The target is an HTH HARE-type domain-containing protein from Paenibacillus.

Target sequence: MTKVTQTQAVIEAMKQKGGYATLKELYVDVRQVEGVEWKTKTPDATIRRIVQNQKYFFKIRAGLWGLNEMKDSLPLEVIENNESNK

Starting antibody Fv, numbered sequentially along each chain: VH: EVQLLESGGGVVQPGGSLRLSCAASGFTFSEYAMNWVRQAPGRGLEWVSAINHDGDSTYYADSVKGRFTISRDNSKNTLYLQMNSLRAEDTAVYYCAKDKYGKEDSDVGNYFGYWGQGTLVTVSS VL: DIVMTQSPLSLPVTPGEPASISCRSSQSLEEDPDVQLLDWYLQKPGQSPQLLIYLASNRDSGVPDRFSGSGSGTDFTLKISRVEAEDVGVYYCMQSYGDSSTFGQGTRLEIK

The predicted pose of the binder on its target:
């Protein structure tokens, strides 16, 4: 069957969390996505690198990341807090 | 601001030992993976070792496995490299380097956003 | 260990002209189609290295847009669209795919 890429697994995990997640949440949830295979011995580091891809993700604040495609549906206070909650 | 300051370099005979230290400030040290990278005189960069935020996971280049031990003391904001059985090819400037986005992680990553000034180790017979 | 091979090793460039540096790995650095575990560093004379590009194509904060990275799998390229005097130094690619990271040999960029 069609493989789920590691980037797609991060996207899927974020979608299930409402379009944003902490790195700590992603470290757990992304590895549970069906159809994805992890070859690396450092999956947390790989997830951190994946969220740096500005094509799909944006940084809300340190340790909190958002999904570009759902940015308009995120709670306004989450988006607007990046200056005050840094 | 992030500051990393290496110390403990010097001249040592082959087979000898040295312990390098890296004093960290300007960030919450205990939340970040740390690395050692070295550069032999007139040569390129070589990654040496990595340690995750709480010290549970360590990684080594094949060239140093069994001889070098990376460690950290999060209460002192200090990274260490114990170097045993030193060889001439270990002569280098040793840098400590901070993972830029290692906050809240439980493993190591190699994404060196911040580097110290380095400390020189010379192994000379 | 994954071997990283850079070319050229010495790159004299006339100011204002483009420069291109190649990096080839002994095995694929593709963790995922959009995740290429390849970074670029610059070491200016007398300084510690600094990160330029991460995940093959993303510029680090503060890096001028004249720097760009591209490539996938085993073949990667760093380009400078218009070389300036401040770009002098040694450029390194580095892989973080394996348990051990490894750097290329370095490319010394000089103004001619």
């Amino acid at each position: 069957m069609t493989k789920v890429t590691q980037t797609q697994a991060v996207i899927e995990a974020m979608k299930q969390k409402g379009g944003y997640a902490t790195l700590k949440e992603l470290y757990v949830d992304v590895r549970q996505v069906e159809g994805v295979e992890w070859k690396t011995k450092t999956p947390d580091a790989t997830i951190r690198r994946i969220v740096q891809n500005q094509k799909y993700f944006f940084k809300i604040r340190a340790g909190l990341w958002g999904l570009n495609e759902m940015k308009d549906s995120l709670p306004l206070e989450v988006i607007e807090n990046n200056e005050s909650n840094k | 601001e992030v500051q990393l300051l290496e110390s403990g370099g010097g001249v040592v005979q082959p087979g000898g030992s040295l312990r390098l230290s890296c004093a960290a400030s300007g960030f919450t040290f205990s939340e970040y993976a740390m690395n050692w990278v070295r550069q032999a005189p007139g040569r390129g960069l070589e990654w040496v070792s990595a340690i995750n935020h709480d010290g549970d996971s360590t990684y080594y280049a094949d060239s140093v496995k069994g001889r070098f031990t990376i460690s950290r003391d999060n209460s002192k904001n200090t990274l260490y490299l114990q170097m045993n059985s030193l060889r001439a090819e270990d002569t280098a400037v040793y840098y400590c380097a901070k993972d830029k986005y290692g906050k809240e992680d439980s493993d190591v990553g190699n994404y060196f956003g911040y580097w110290g000034q380095g400390t020189l180790v010379t192994v000379s017979s | 260990d994954i071997v990283m091979t850079q070319s050229p090793l010495s790159l004299p460039v006339t100011p204002g002209e483009p420069a291109s540096i190649s990096c080839r790995s002994s095995q694929s650095l593709e963790e995922d189609p959009d995740v290429q575990l390849l970074d670029w560093y610059l070491q200016k004379p007398g300084q510690s290295p600094q990160l330029l590009i991460y995940l093959a194509s993303n510029r680090d904060s503060g890096v001028p847009d004249r720097f760009s990275g591209s490539g996938s799998g085993t073949d990667f390229t760093l380009k400078i669209s218009r070389v300036e005097a401040e770009d002098v130094g040694v450029y390194y690619c580095m892989q973080s795919y394996g348990d051990s990271s490894t750097f290329g040999q370095g490319t010394r960029l000089e103004i001619k």

All structures here, and every gain, loss or tie in binding, are computed estimates rather than measurements.

## Design 1

The substitution is L:leucine 55 to asparagine (L: and H: mark the binder's light and heavy chains; unprefixed residues are the target's). L:Leu55, in CDR-L2, packs against Arg49.

Judged against the incumbent, here the starting design, the substitution confers diminished predicted binding. The variant has no reliable pose. A polar amide is probably a poorer partner than leucine for the long hydrocarbon stem of arginine.

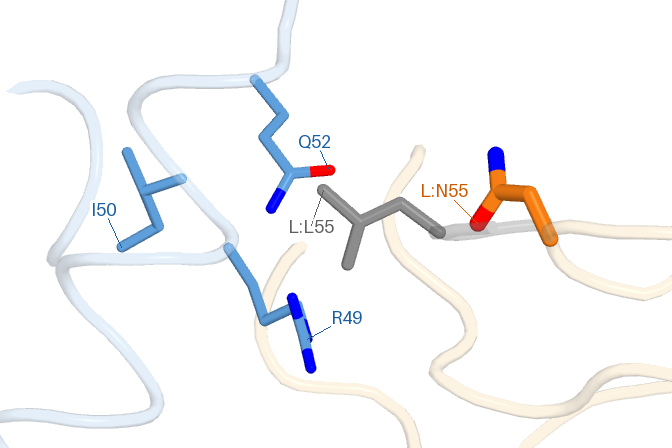
L:leucine 55 to asparagine near Arg49, Ile50 and Gln52, with the old side chain gray, the new one orange and target residues blue. In every panel, a dashed line is a polar contact in that particular model; the description keeps to bonds found in a majority of the models.

## Design 2

This design combines H:tyrosine 59 to asparagine, H:tyrosine 101 to arginine, H:aspartate 107 to leucine and L:valine 35 to proline. H:Tyr59 has no stable contact, H:Tyr101 lies against Gln52, and L:Val35 against Ile50. H:Asp107 packs on Thr42 and the like-charged Asp44, and hydrogen bonds to the backbone of Asp44 and Ala45.

The variant is predicted to bind worse, and its placement is uncertain. Losing an aromatic ring, losing hydrogen bonds or constraining CDR-L1 could each contribute.

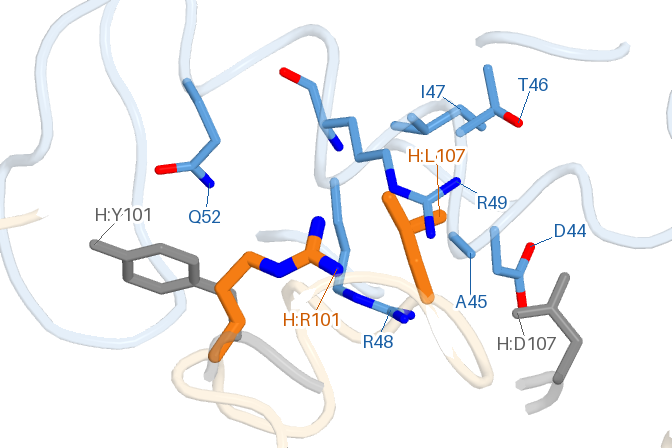
H:aspartate 107 to leucine and H:tyrosine 101 to arginine, overlaid on the earlier pose near Asp44, Ala45, Arg48 and Gln52.

## Design 3

The substitution is H:aspartate 105 to glutamate. This CDR-H3 aspartate packs against Tyr27 and Arg48 and forms a salt bridge with the latter.

The variant is expected to leave the binder less able to bind. No dependable pose emerges. Since the charge is preserved, the extra methylene may put the carboxylate in the wrong place.

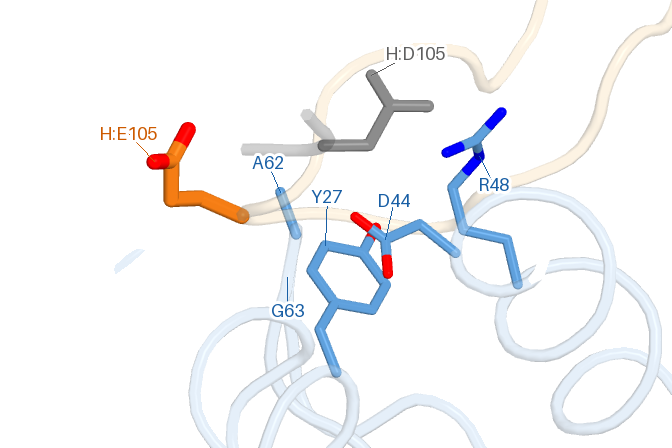
H:aspartate 105 to glutamate, overlaid on the earlier pose near Tyr27, Asp44 and Arg48.

## Design 4

Here the change is H:aspartate 107 to phenylalanine, at the residue that hydrogen bonds to the Asp44 and Ala45 backbone while sitting near Asp44's negative charge.

The substitution weakens predicted affinity, and the complex is not modelled with confidence. Phenylalanine removes the charge repulsion but cannot accept those hydrogen bonds, which may matter more.

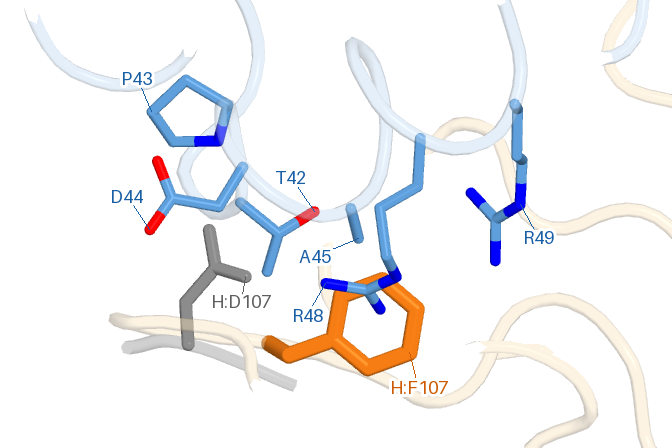
H:aspartate 107 to phenylalanine, overlaid on the earlier pose near Thr42, Asp44 and Ala45.

## Design 5

The substitution is L:tyrosine 54 to tryptophan, at a framework position that rests against Gln52.

Computed affinity declines from the incumbent's. With no trustworthy pose the cause is unclear, though the larger indole may not fit beside Gln52.

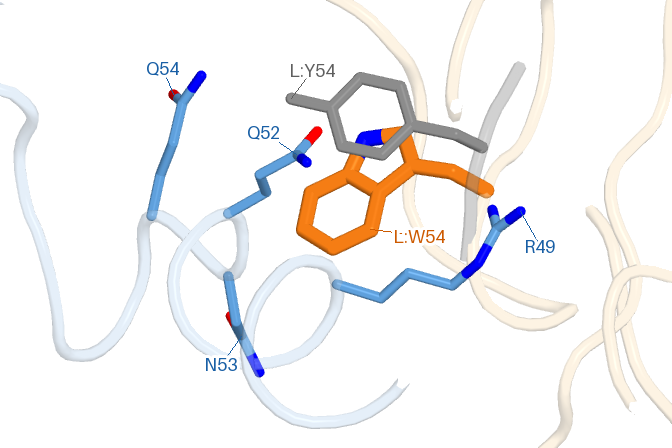
L:tyrosine 54 to tryptophan near Arg49, Gln52, Asn53 and Gln54.

## Design 6

This design pairs H:serine 106 to alanine with L:tyrosine 97 to alanine. H:Ser106 hydrogen bonds to Asp44 through both side chain and backbone, while L:Tyr97 only grazes Lys39.

Relative to the incumbent, the pair confers diminished predicted binding. The pose is unresolved. The missing serine hydroxyl is a plausible cause, but removing the tyrosine ring could also unsettle CDR-L3.

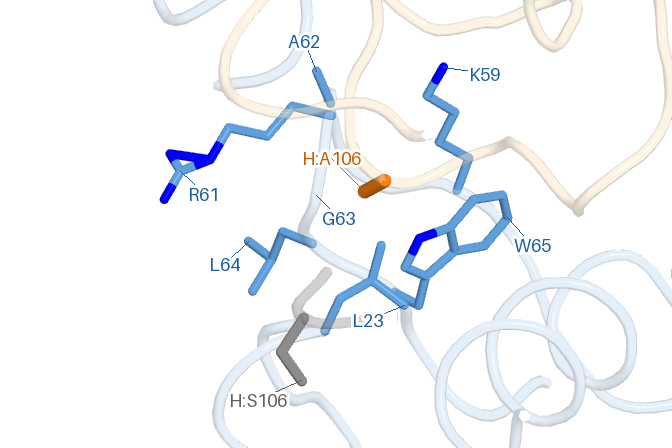
H:serine 106 to alanine, overlaid on the earlier pose with Lys59, Ala62, Gly63 and Trp65 drawn.

## Design 7

The substitution is H:aspartate 107 to tyrosine, again at the residue that packs on Thr42 and Asp44 and bonds to the target backbone.

The tyrosine variant binds worse in the prediction and lacks a convincing pose. Together with the leucine and phenylalanine variants, this suggests that the backbone site suits a compact hydrogen-bond acceptor better than a bulky side chain, even one carrying a hydroxyl.

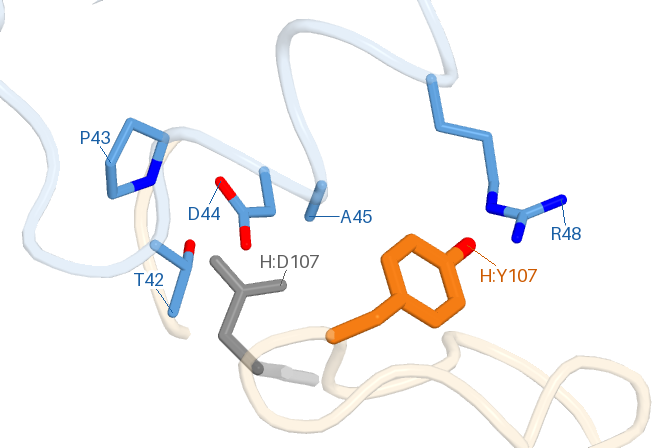
H:aspartate 107 to tyrosine near Thr42, Asp44, Ala45 and Arg48.

## Design 8

Both substitutions lie in CDR-H3: H:glycine 102 to aspartate and H:glycine 109 to aspartate. The glycines each brush Arg48, and H:Gly109 also brushes Ala45.

The variant is expected to leave the binder far better able to bind, and it becomes the incumbent. H:Asp109 forms a salt bridge with Arg49, while H:Asp102 only skims Ala62. The pose shifts: H:Asp99 and H:Asp105 give up their salt bridges to Arg48, and H:Asp105 leaves Tyr27, pairs with Lys59 and joins H:Glu104 against Ala62.

Added negative charge probably suits this basic surface, and replacing glycines may also restrain the loop. Neither substitution can be credited alone.

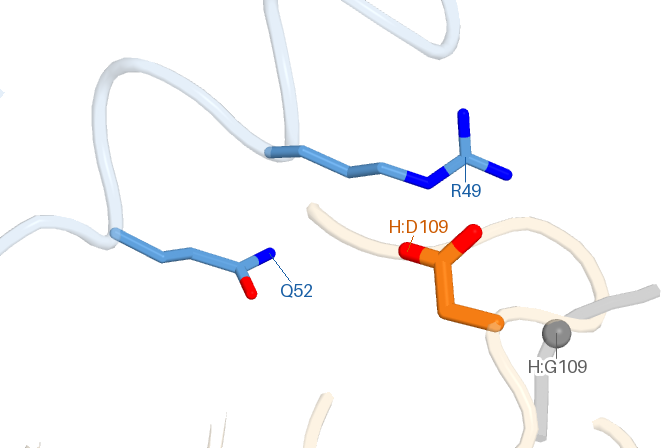
H:glycine 109 to aspartate near Arg49 and Gln52, with the old binder overlaid on the new pose.

## Design 9

The substitution is H:aspartate 105 to arginine. In the incumbent, this aspartate forms a salt bridge with Lys59, packs on Ala62 and Trp65, and hydrogen bonds to Trp65 and the Gly63 backbone. Its own backbone bonds to Gln52.

The change sharply weakens predicted affinity. H:Arg105 keeps only a glancing contact with Tyr27. The pose moves, parting H:Glu104 from Ala62 and L:Glu31 from Arg49, and bringing H:Asp107 near the like-charged Asp44. A long cation seems ill suited to a site beside Lys59 that offers hydrogen-bond donors.

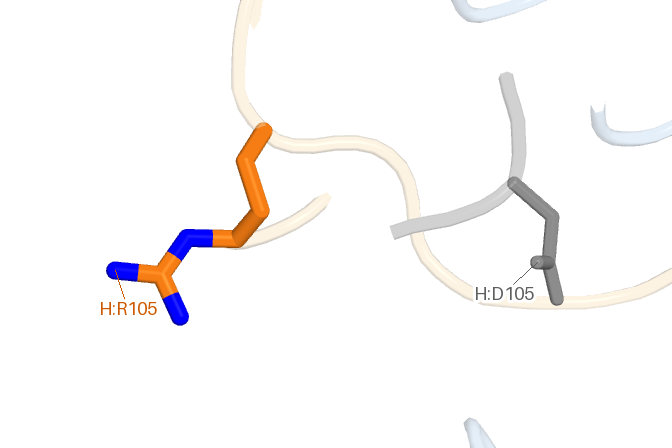
H:aspartate 105 to arginine, with the old binder overlaid on the new pose and no target residue near enough to draw.

## Design 10

The substitution is H:tyrosine 101 to tryptophan. The tyrosine now packs against Gln52 and Trp65.

Computed affinity improves on the incumbent's, and the tryptophan is carried forward. H:Trp101 keeps those partners and also reaches Lys59, while L:Leu55 gains packing on Arg49. The broader ring likely covers more of the patch formed by Trp65 and the lysine's aliphatic stem.

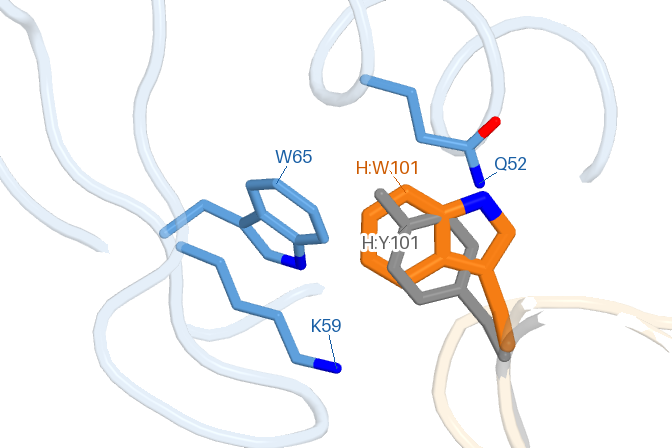
H:tyrosine 101 to tryptophan near Gln52, Lys59 and Trp65.

## Design 11

This design makes L:serine 96 to glutamate and L:glycine 98 to asparagine. Neither CDR-L3 residue has a lasting target contact in the current pose.

Judged against the incumbent, the pair confers essentially no change in predicted binding and is not kept. The new side chains also stay off the target, which probably explains the tie. Elsewhere, L:Asp34 loses a hydrogen bond to Tyr56 at no evident cost.

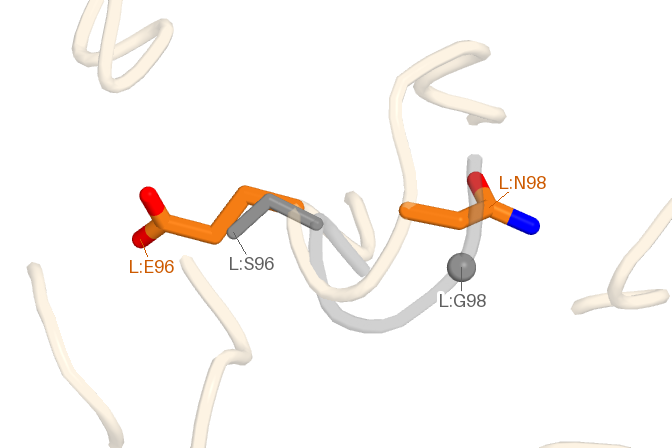
L:serine 96 to glutamate and L:glycine 98 to asparagine, with no target residue near enough to draw.

## Design 12

The substitutions are H:aspartate 105 to asparagine, H:tyrosine 111 to asparagine, L:valine 35 to isoleucine and L:leucine 37 to phenylalanine. H:Asp105 engages Lys59 and its neighbors, and H:Tyr111 hydrogen bonds to Gln52. L:Val35 and L:Leu37 pack on Arg49, the valine also on Ile50.

The variant is predicted to bind far worse, with no credible pose. Losing the charge that pairs with Lys59 is a likely factor, but a shorter reach toward Gln52 or crowding at Arg49 could share the blame.

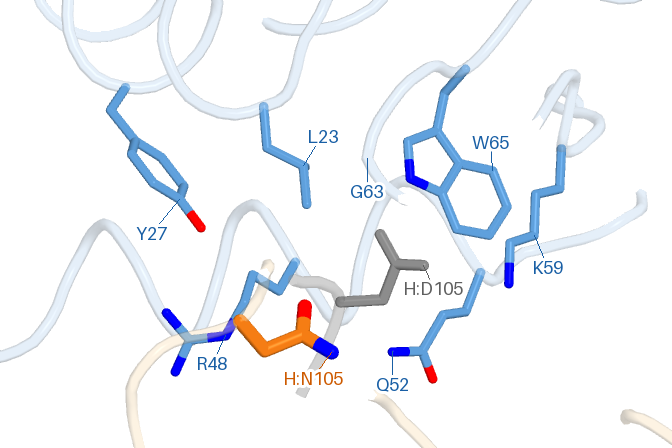
H:aspartate 105 to asparagine near Gln52, Lys59, Gly63 and Trp65.

## Design 13

This design combines H:tryptophan 101 to phenylalanine with H:tyrosine 111 to histidine. The tryptophan lies against Gln52, Lys59 and Trp65, and the tyrosine hydrogen bonds to Gln52.

The variant is expected to leave the binder less able to bind. H:Phe101 retains only Gln52, which H:His111 scarcely reaches. L:Leu37 also loses Arg49, and L:Asp34 its bond to Tyr56. Both smaller rings appear to fall short of their partners, though their separate costs are unknown.

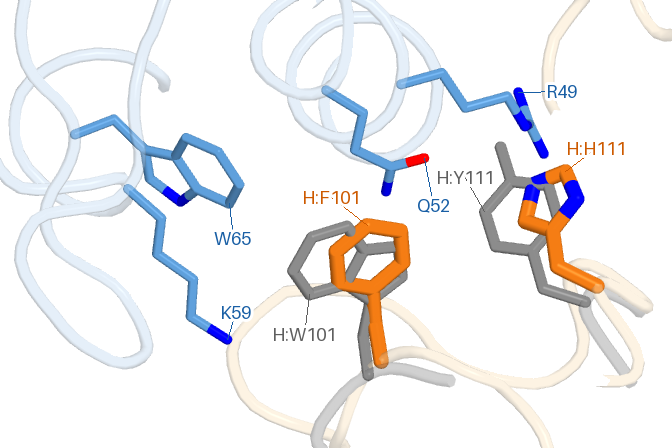
H:tryptophan 101 to phenylalanine and H:tyrosine 111 to histidine near Arg49, Gln52, Lys59 and Trp65.

## Design 14

The substitutions are H:aspartate 105 to proline, H:aspartate 107 to methionine, H:aspartate 109 to histidine and L:leucine 37 to phenylalanine. H:Asp105 pairs with Lys59 and H:Asp109 with Arg49. H:Asp107 now only brushes Arg48, and L:Leu37 packs on Arg49.

Together they greatly weaken predicted affinity. H:Pro105 and H:Met107 make no stable contact, and H:His109 merely grazes Arg49. L:Phe37 packs on Thr46 and Arg49, but the pose shifts and L:Glu31 loses hydrogen bonds to Gln6 and Thr46. Stripping acidic residues from CDR-H3 probably costs more than the new packing repays.

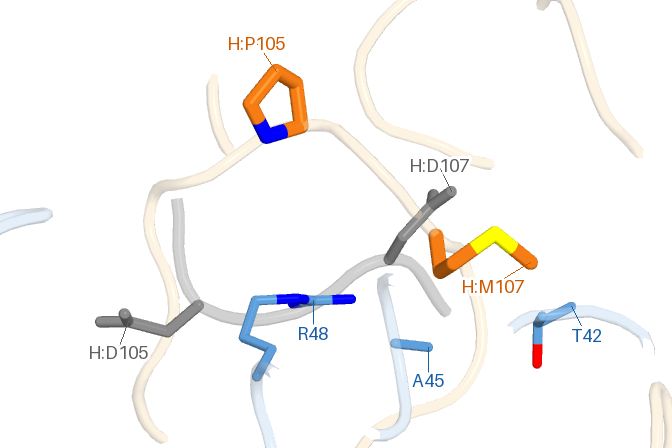
H:aspartate 105 to proline and H:aspartate 107 to methionine near Thr42, Ala45 and Arg48, with the old binder overlaid on the new pose.

## Design 15

The substitutions are H:serine 30 to aspartate, H:tyrosine 111 to glutamine, L:tyrosine 54 to phenylalanine and L:serine 96 to glutamate. Neither serine has a stable contact. H:Tyr111 hydrogen bonds to Gln52, while L:Tyr54 packs on Gln52 and hydrogen bonds to Gln54.

Computed affinity rises above the incumbent's, and all the substitutions are kept. H:Gln111 preserves the bond to Gln52, and H:Trp101 and H:Asp109 now bond to it too. L:Phe54 only skims Gln52 and Gln54, L:Glu96 brushes Arg49, and H:Asp30 stays off the target. The H:Asp109 salt bridge to Arg49 is lost, as are the bonds from the H:Asp105 backbone to Gln52 and from L:Asp34 to Tyr56.

Rearranged hydrogen bonding around Gln52 and added negative charge may both help, but no single substitution is isolated.

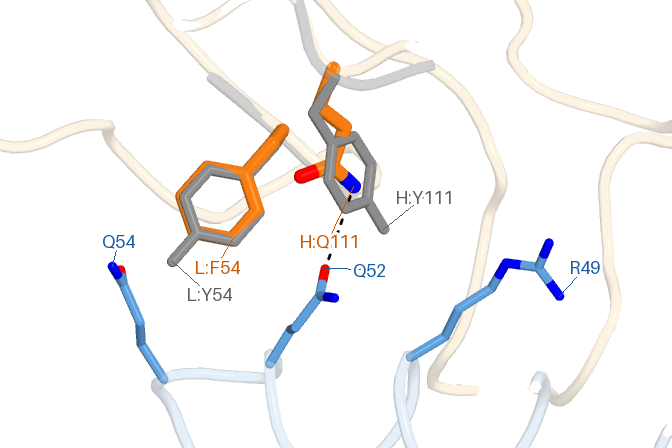
L:tyrosine 54 to phenylalanine and H:tyrosine 111 to glutamine near Arg49, Gln52 and Gln54.

## What the predictions favor

Design 15 is the best overall, with a confidently modelled interface and far better predicted binding than the start. It carries the substitutions of designs 8, 10 and 15.

Final sequence: VH: EVQLLESGGGVVQPGGSLRLSCAASGFTFDEYAMNWVRQAPGRGLEWVSAINHDGDSTYYADSVKGRFTISRDNSKNTLYLQMNSLRAEDTAVYYCAKDKWDKEDSDVDNQFGYWGQGTLVTVSS VL: DIVMTQSPLSLPVTPGEPASISCRSSQSLEEDPDVQLLDWYLQKPGQSPQLLIFLASNRDSGVPDRFSGSGSGTDFTLKISRVEAEDVGVYYCMQEYGDSSTFGQGTRLEIK

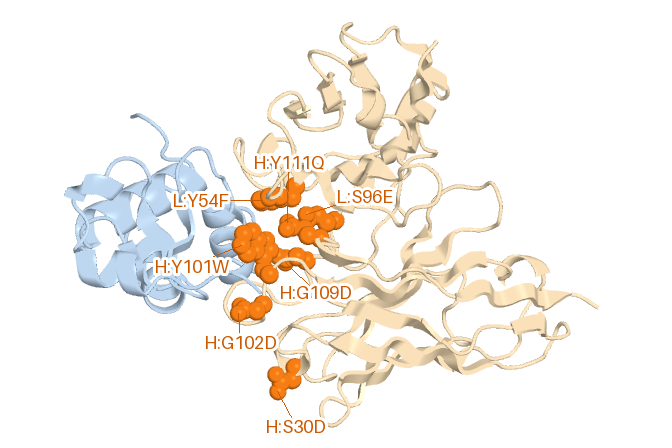
The final complex, with the target pale blue, the binder pale orange and side chains that differ from the start as orange spheres.

The predictions favor an acidic CDR-H3 with a short carboxylate at H:105, which in the final pose meets Lys59, Trp65 and the Gly63 backbone. Beside it, they favor a broad aromatic at H:101, with tryptophan spanning Gln52, Lys59 and Trp65. Gln52 takes hydrogen bonds from that tryptophan and the polar H:Asp109 and H:Gln111.

On the light chain, aliphatic L:Val35, L:Leu37 and L:Leu55 pack against the helical Arg49, while L:Glu31 pairs with its charge. L:Asp32 hydrogen bonds to Gln6 and Thr7, and L:Asn58 and L:Arg59 to Gln54, although these residues and L:Glu31 were never varied.

The predictions argue against lengthening H:Asp105 or removing its charge, and against a smaller ring at H:101, though some of that evidence comes from combined substitutions. In the starting pose, they also disfavor asparagine at L:55, tryptophan at L:54 and bulky residues at H:107.